# Fitting a nanobody to a Roadblock/LAMTOR2 domain

The site on this bacterial Roadblock/LAMTOR2 domain-containing protein posed a problem of mixed chemistry. Hydrophobic side chains lay among aspartates and glutamates, so a nanobody had to cover greasy surface while leaving the neighbouring carboxylates with either water or a polar partner. All structures and binding outcomes here were computed, and none was measured.

Target sequence: MFQAVLKEIVENTEGGIATLLMDFEGIAVDSYSRNGAEFDISTIGAEFSVVLKSIQRAAEMLEAGPTAEVAIQAEKVTTLIRVVNNAYFVAFSMSPDANMGKARYMLRTKVPLLLKELS

Starting nanobody: QVQLVESGGGLVQPGGSLRLSCAASGFTISDAVMTWVRQAPGKGPEWIAVITLSGRTRRTDSTKGRFTISRDNAKNTLYLQMTSLKPEDTALYYCAKRVLKDGGRYYRGPGTQVTVSS

Predicted structure:
């Protein structure tokens, strides 16, 4: 169930590499990587949970409300992180030339399917 | 009723090996995120390893690759293979099932004691 949705996000986004559903304690629920490669995003998943907590703290200081998305645009890999709820997030790694509009669309439309099973 | 019962702990010399077992009932283990956690006296819980819904595994860097999580779906049992044990591995080891809905709590077992000592 979760892996099918995670796969759909990757395979319908040109340049998609991998997705990860993880809790804020750094424990992976499931993941998908294109071509079956070892999931590199899982290796740093726990670091994402720490970073997201720090970002949410800053957002609270700004009175901005809950964090919805974080984008990490790097030279060799772009990662979009979509907060699912107060317990879970999805990280989506892609090539730096991936279509970001499509990537955000896939997360916007598919993450609610994960939330339905997590609520 | 979800139940988890750990076994396989005991006293072992440094450099030794143990395999811990976690027998699960009340749910199908292959349908759950399962983890091993340890807690040394006076310290907080430390997660050791996880097996995801699709069966992929991750483990904490702190054990330097010495511990491996696995499961046997036919026996509905989770395992932790421990090798090259050190005195700092002395702890209560327990398995836990991640409850995915409603903010995600864990069912845990009572644990099995591992003591690494000369």
């Amino acid at each position: 169930m979760f892996q099918a949705v995670l796969k759909e996000i990757v395979e319908n986004t040109e340049g998609g590499i991998a997705t990860l559903l993880m809790d804020f304690e750094g424990i992976a629920v499931d993941s998908y990587s294109r071509n079956g490669a070892e999931f590199d995003i899982s290796t740093i998943g726990a670091e994402f949970s720490v970073v997201l907590k720090s970002i949410q703290r800053a957002a609270e200081m700004l009175e901005a409300g809950p964090t919805a998305e974080v984008a990490i645009q790097a030279e060799k890999v772009t990662t979009l992180i979509r907060v699912v709820n107060n317990a879970y997030f999805v990280a989506f790694s892609m090539s730096p030339d991936a279509n970001m509009g499509k990537a955000r669309y896939m997360l916007r439309t598919k993450v609610p399917l994960l939330l339905k099973e997590l609520s | 009723q979800v139940q988890l019962v750990e076994s396989g702990g005991g006293l072992v010399q440094p450099g030794g090996s143990l395999r811990l077992s976690c027998a699960a009932s009340g749910f199908t283990i292959s349908d759950a995120v399962m983890t091993w956690v340890r807690q040394a006296p006076g310290k907080g819980p430390e997660w050791i390893a996880v097996i995801t819904l699709s069966g992929r595994t991750r483990r904490t860097d702190s054990t330097k690759g010495r511990f491996t999580i696995s499961r046997d779906n036919a026996k509905n049992t989770l395992y932790l293979q421990m090798t090259s044990l050190k005195p700092e591995d002395t702890a209560l080891y327990y398995c836990a099932k991640r409850v995915l809905k409603d903010g995600g709590r864990y069912y845990r077992g009572p644990g099995t004691q591992v003591t690494v000592s000369s």

Numbering runs sequentially along each chain, without an antibody scheme. Every substitution was in the binder and was made on the best design so far.

## 1. L100->I

According to the model, L100->I likely diminished binding. In CDR3, L100 had rested against target F2 and V29, with a backbone hydrogen bond to Y88. Isoleucine branches closer to the backbone and may have fitted that patch poorly, but the variant gave no reliable pose to check.

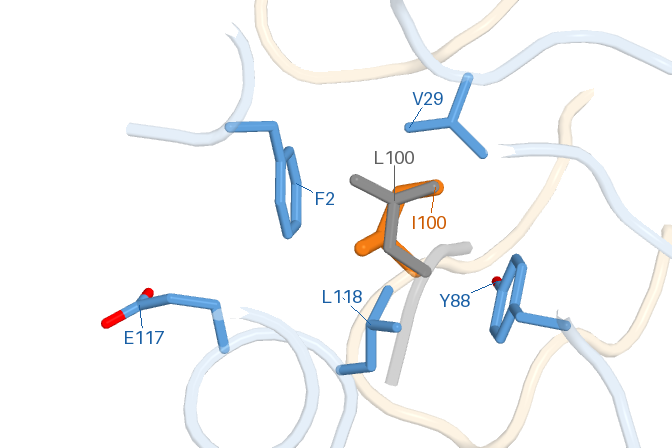
L100->I near target F2, V29 and Y88, with the old side chain gray, the new one orange and target residues blue. Dashes in these pictures mark polar contacts in a single prediction; the text follows the consensus of the predictions, so the two can differ.

## 2. R56->Y/G103->T

The R56->Y/G103->T variant was predicted to engage the target more strongly than the start, and was carried forward. In CDR2, R56 had only grazed target S31, whereas tyrosine packed against it and hydrogen-bonded to Q3. In CDR3, threonine replaced glycine's glancing contacts with packing on target A87 and Y88. Binder R98 also traded packing on target D23 and Y88 for a salt bridge to E25. This variant alone could not apportion the credit.

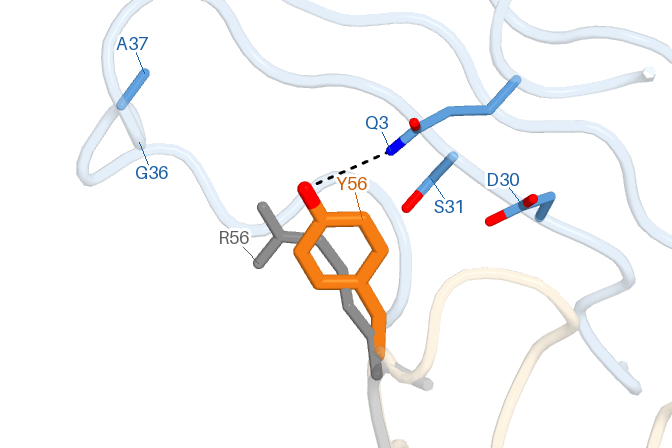
R56->Y beside target Q3, D30 and S31.

## 3. T103->G

Against the best design so far, T103->G lost on predicted affinity. Restoring glycine left only a faint touch on target A87, and binder R98 gave up its E25 salt bridge for its earlier contacts. Threonine therefore contributed in its own right, perhaps through packing, perhaps by restraining CDR3.

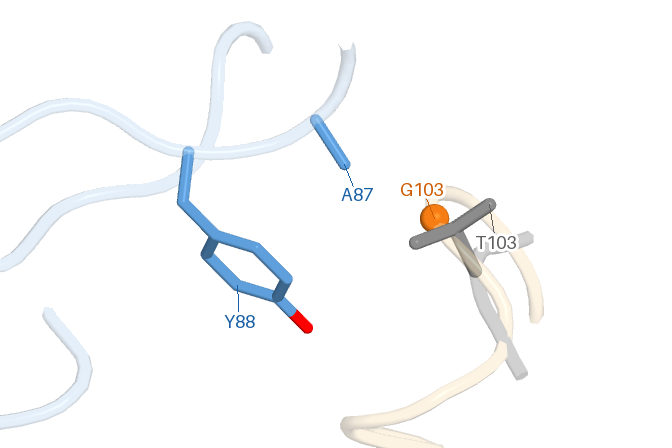
T103->G beside target A87 and Y88.

## 4. T103->L

The computed affinity with T103->L trailed that of the best design so far. Leucine still reached target A87 but lost Y88, suggesting that a compact, beta-branched side chain suited this spot better than a longer hydrocarbon.

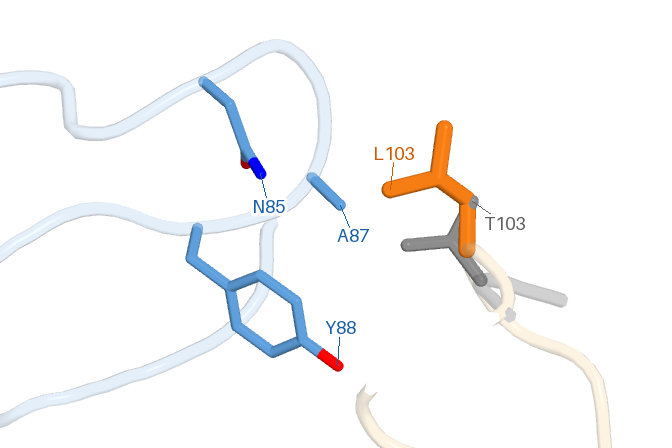
T103->L near target N85, A87 and Y88.

## 5. V33->I/L100->I

The model indicated that V33->I/L100->I likely diminished binding greatly. Binder V33, in CDR1, and L100 had both leaned on target V29, and the variant could not be placed with confidence. Reshaping both partners of that valine may have spoiled a close fit.

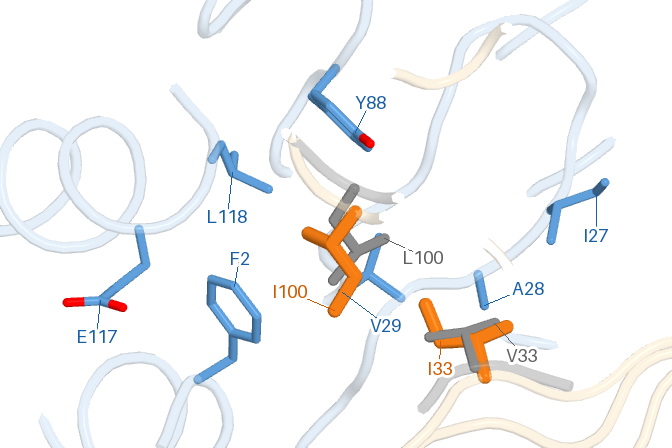
V33->I/L100->I around target F2, I27, V29 and Y88.

## 6. T52->N/T103->V

The T52->N/T103->V variant was expected to bind about as strongly as the best design so far, and was not kept. Valine, shaped like threonine, preserved the packing on target A87 and Y88, hinting that the hydroxyl was dispensable. In CDR2, N52 hydrogen-bonded to the backbone of target A28, but both it and binder S54 lacked the earlier hydrogen bonds to D30. New contacts, including those from binder Y56 to target S42 and T43, may have compensated.

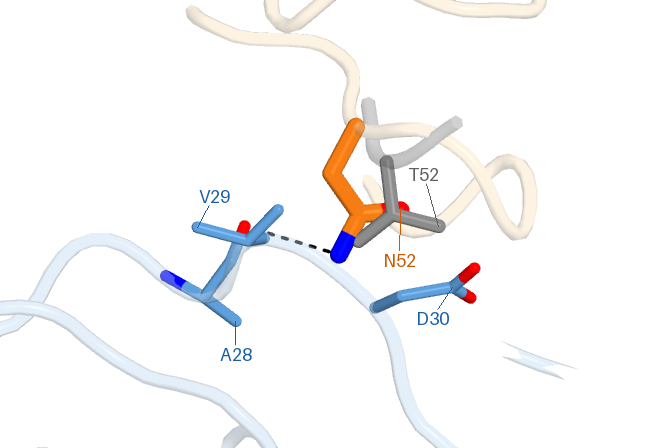
T52->N alongside target A28, V29 and D30.

## 7. T52->Y/L100->D

T52->Y/L100->D lost heavily on predicted affinity, and no dependable pose emerged. Tyrosine may have been too large where T52 had lain along target A28, V29 and D30, while aspartate put a charge where leucine had met F2 and V29. Either could have done the damage.

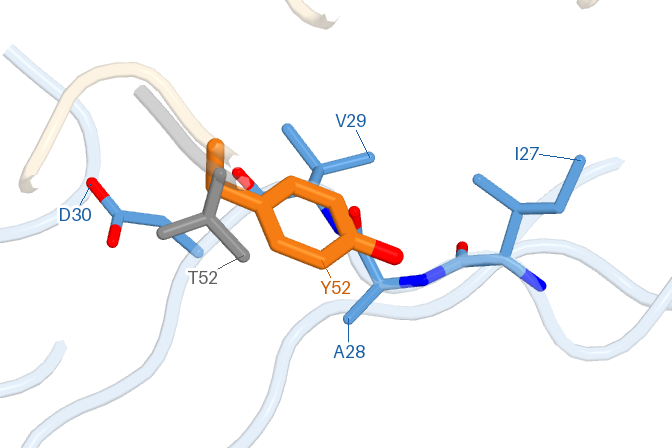
T52->Y laid onto the earlier design's pose, near target A28, V29 and D30.

## 8. L53->I/L100->I

The modelled affinity of L53->I/L100->I fell far short of the best design so far. Both isoleucines kept the leucines' backbone hydrogen bonds and still touched target F2, but neither packed on V29, and I100 met target L118 instead. Hydrogen bonds apparently could not make up for poorer cover of V29.

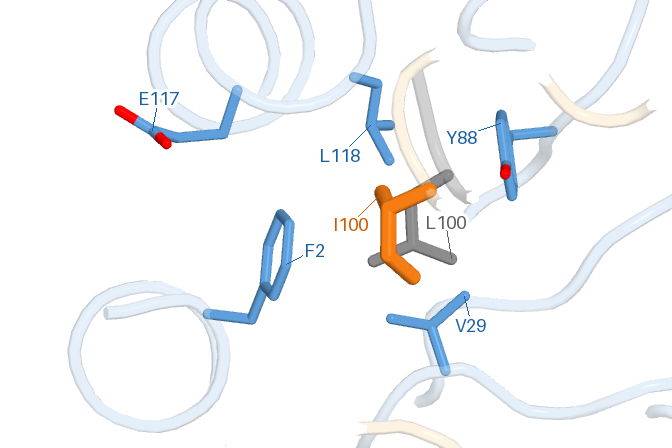
L100->I among target F2, V29, Y88 and L118.

## 9. Y56->S

By the model's account, Y56->S likely had no real effect on binding, so tyrosine stayed. Serine lost the hydrogen bond to target Q3 and the packing on S31, and found no lasting partner. Those tyrosine contacts seem to have been worth little.

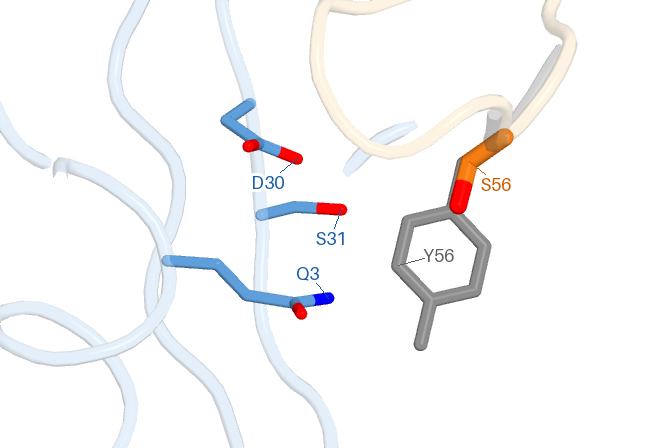
Y56->S near target Q3, D30 and S31.

## 10. T35->L/L100->Y

The T35->L/L100->Y variant was predicted to engage the target far less strongly than the best design so far. T35, in CDR1, had sat against target I27, and L100 against F2 and V29. Both replacements were larger, so crowding was plausible, although the pose was too uncertain to show it.

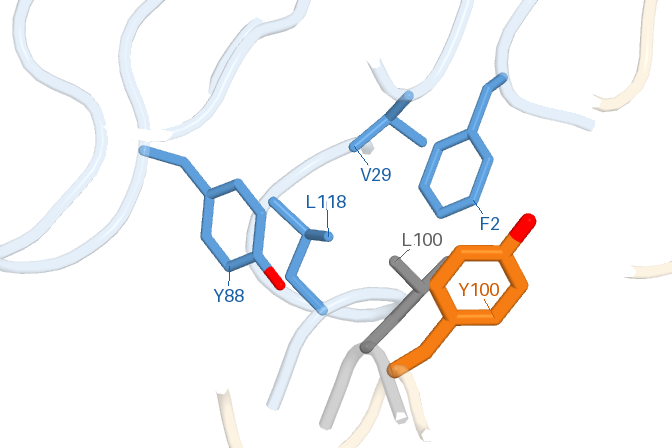
L100->Y near target F2, V29, Y88 and L118.

## 11. V50->A/T52->D

V50->A/T52->D won on predicted affinity and became the best design so far. The contacts did not explain why. In CDR2, alanine nearly gave up valine's contact with target I27. D52 still lay along target A28, V29 and D30, but exchanged threonine's hydrogen bond to D30 for a close approach of like charges. Binder S54 also lost its backbone hydrogen bond to D30. Neither substitution was tried alone.

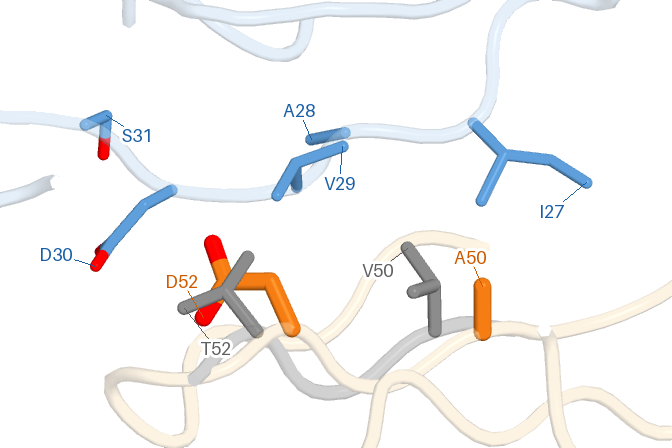
V50->A/T52->D beside target I27, A28, V29 and D30.

## 12. Y56->R

The computed affinity conferred by Y56->R exceeded that of the best design so far, and the arginine was kept. In this background both side chains merely brushed target S31, so direct contact offered no explanation. A positive charge may have helped at longer range, given that binder D52 now sat near target D30.

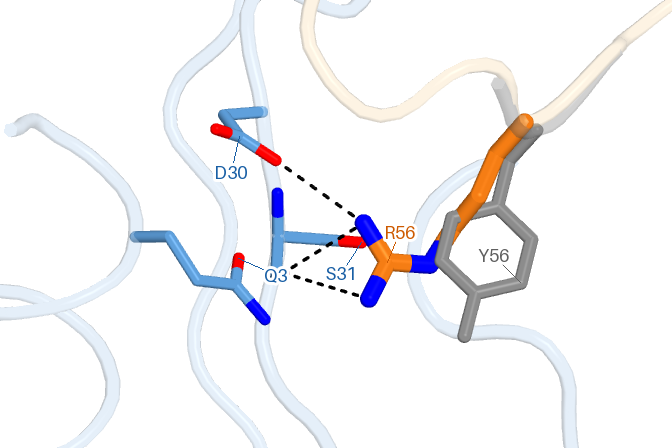
Y56->R near target Q3, D30 and S31.

## 13. D52->S/R56->T

The model suggested that D52->S/R56->T likely diminished binding. Serine kept the packing on target A28 and V29 without the like-charge pairing, and T56 only skimmed the surface. Binder S54 gained hydrogen bonds, but T35 lost target I27, and framework W47 lost E25 and G26. That looser hold on the target loop may have been the cost, though it could not be assigned to either substitution.

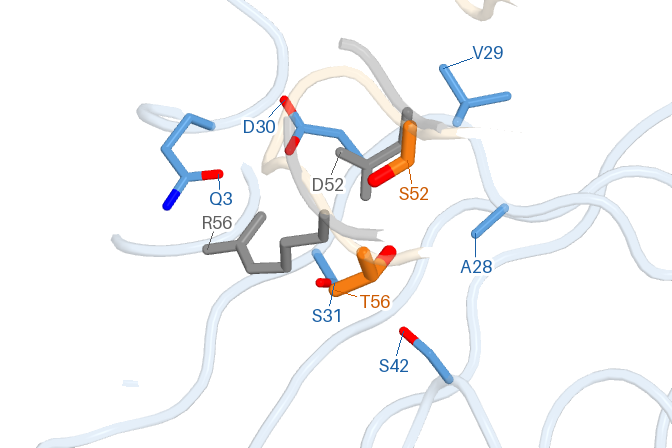
D52->S/R56->T near target A28, V29, D30, S31 and S42.

## 14. L53->Y

The L53->Y variant was expected to bind far less strongly than the best design so far. Tyrosine retained this CDR2 position's packing on target F2 and V29 and its backbone hydrogen bond to V29, and even added contact with D30. However, binder W47 came away from target G26, and K101 from E117. Accommodating the ring may have unsettled the wider interface.

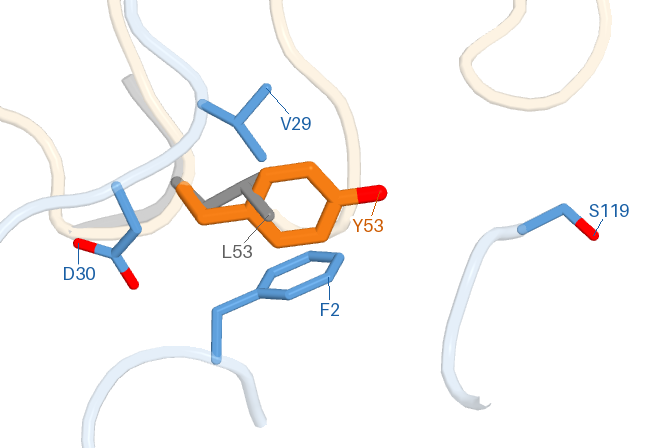
L53->Y against target F2, V29 and D30.

## 15. V99->I

V99->I roughly tied on predicted affinity and was not adopted. Either side chain at this CDR3 position scarcely reached target Y88, so the extra carbon probably had little to gain or disturb.

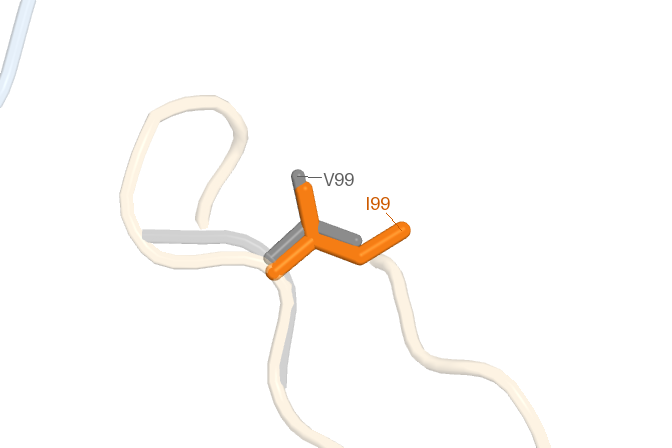
V99->I, with no target residue close enough to be drawn.

## 16. V33->T

The modelled affinity with V33->T lagged far behind the best design so far, and no trustworthy pose remained. Threonine has nearly the shape of valine but swaps a methyl for a hydroxyl. Against target V29, that hydroxyl would probably have shed water without finding a partner.

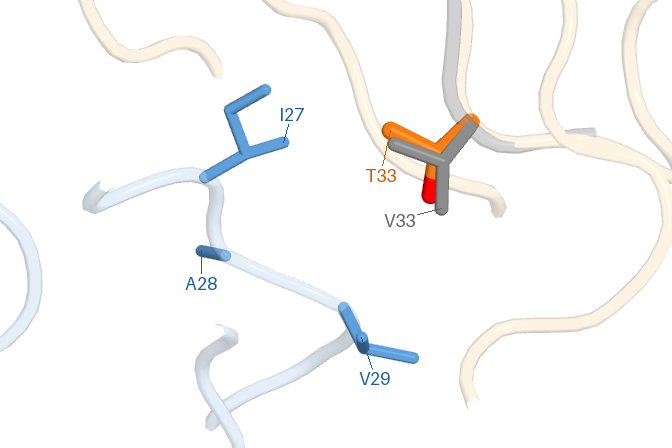
V33->T laid onto the earlier design's pose, beside target I27, A28 and V29.

## 17. S54->K/L100->W

According to the model, S54->K/L100->W likely weakened binding severely. S54 had hydrogen-bonded to target D30, and L100 had packed on V29. Lysine might in principle have paired with D30, but the complex could not be modelled confidently. Tryptophan's bulk was a reasonable suspect, since every variant replacing L100 fared worse, though lysine could not be cleared.

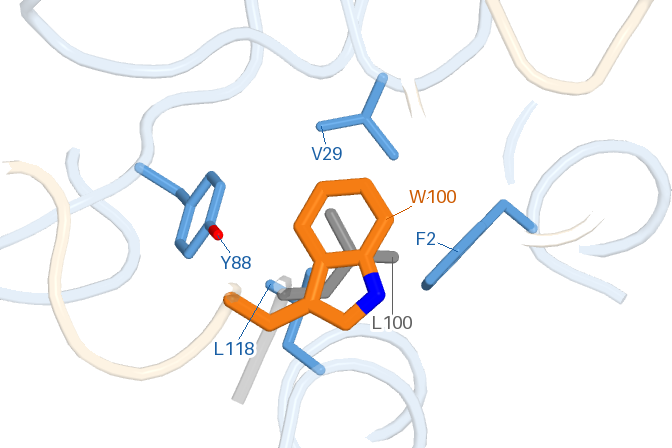
L100->W near target F2, V29, Y88 and L118.

## What this target wants from a binder

The best design overall was variant 12, which differed from the start by V50->A/T52->D/G103->T. It was predicted to bind far better than the start, with a confidently modelled interface.

Final nanobody: QVQLVESGGGLVQPGGSLRLSCAASGFTISDAVMTWVRQAPGKGPEWIAAIDLSGRTRRTDSTKGRFTISRDNAKNTLYLQMTSLKPEDTALYYCAKRVLKDTGRYYRGPGTQVTVSS

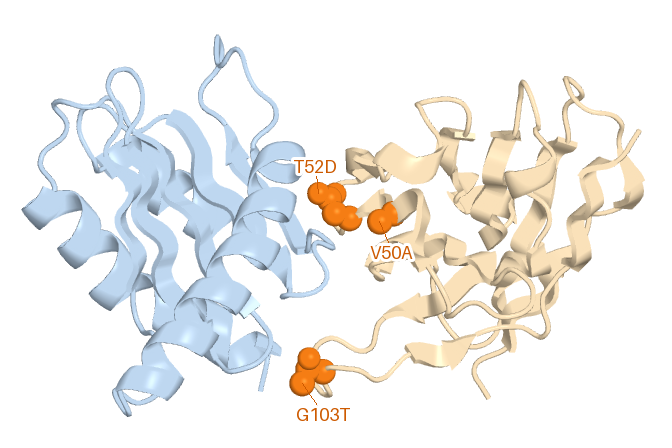
The final complex, with the target pale blue, the binder pale orange and side chains that differ from the start as orange spheres.

The predictions favored a closely fitted aliphatic cluster around target V29, made of valine at binder position 33 and leucines at 53 and 100, with backbone hydrogen bonds to target V29 and Y88. Beside it, binder T35 and W47 covered target I27. The target's acids met polar partners, D23 and E25 pairing with binder R98 and D30 with S54, while binder K101 lay against target E117 and L118. None of these supporting residues was varied alone.

Around that core, the predictions favored a small beta-branched residue at 103, alanine at 50 together with aspartate at 52, and, in that background, arginine at 56. They disfavored glycine or leucine at 103. Above all, they went against variants that brought aromatic bulk, polarity or different branching into the cluster around target V29, however conservative the substitution looked.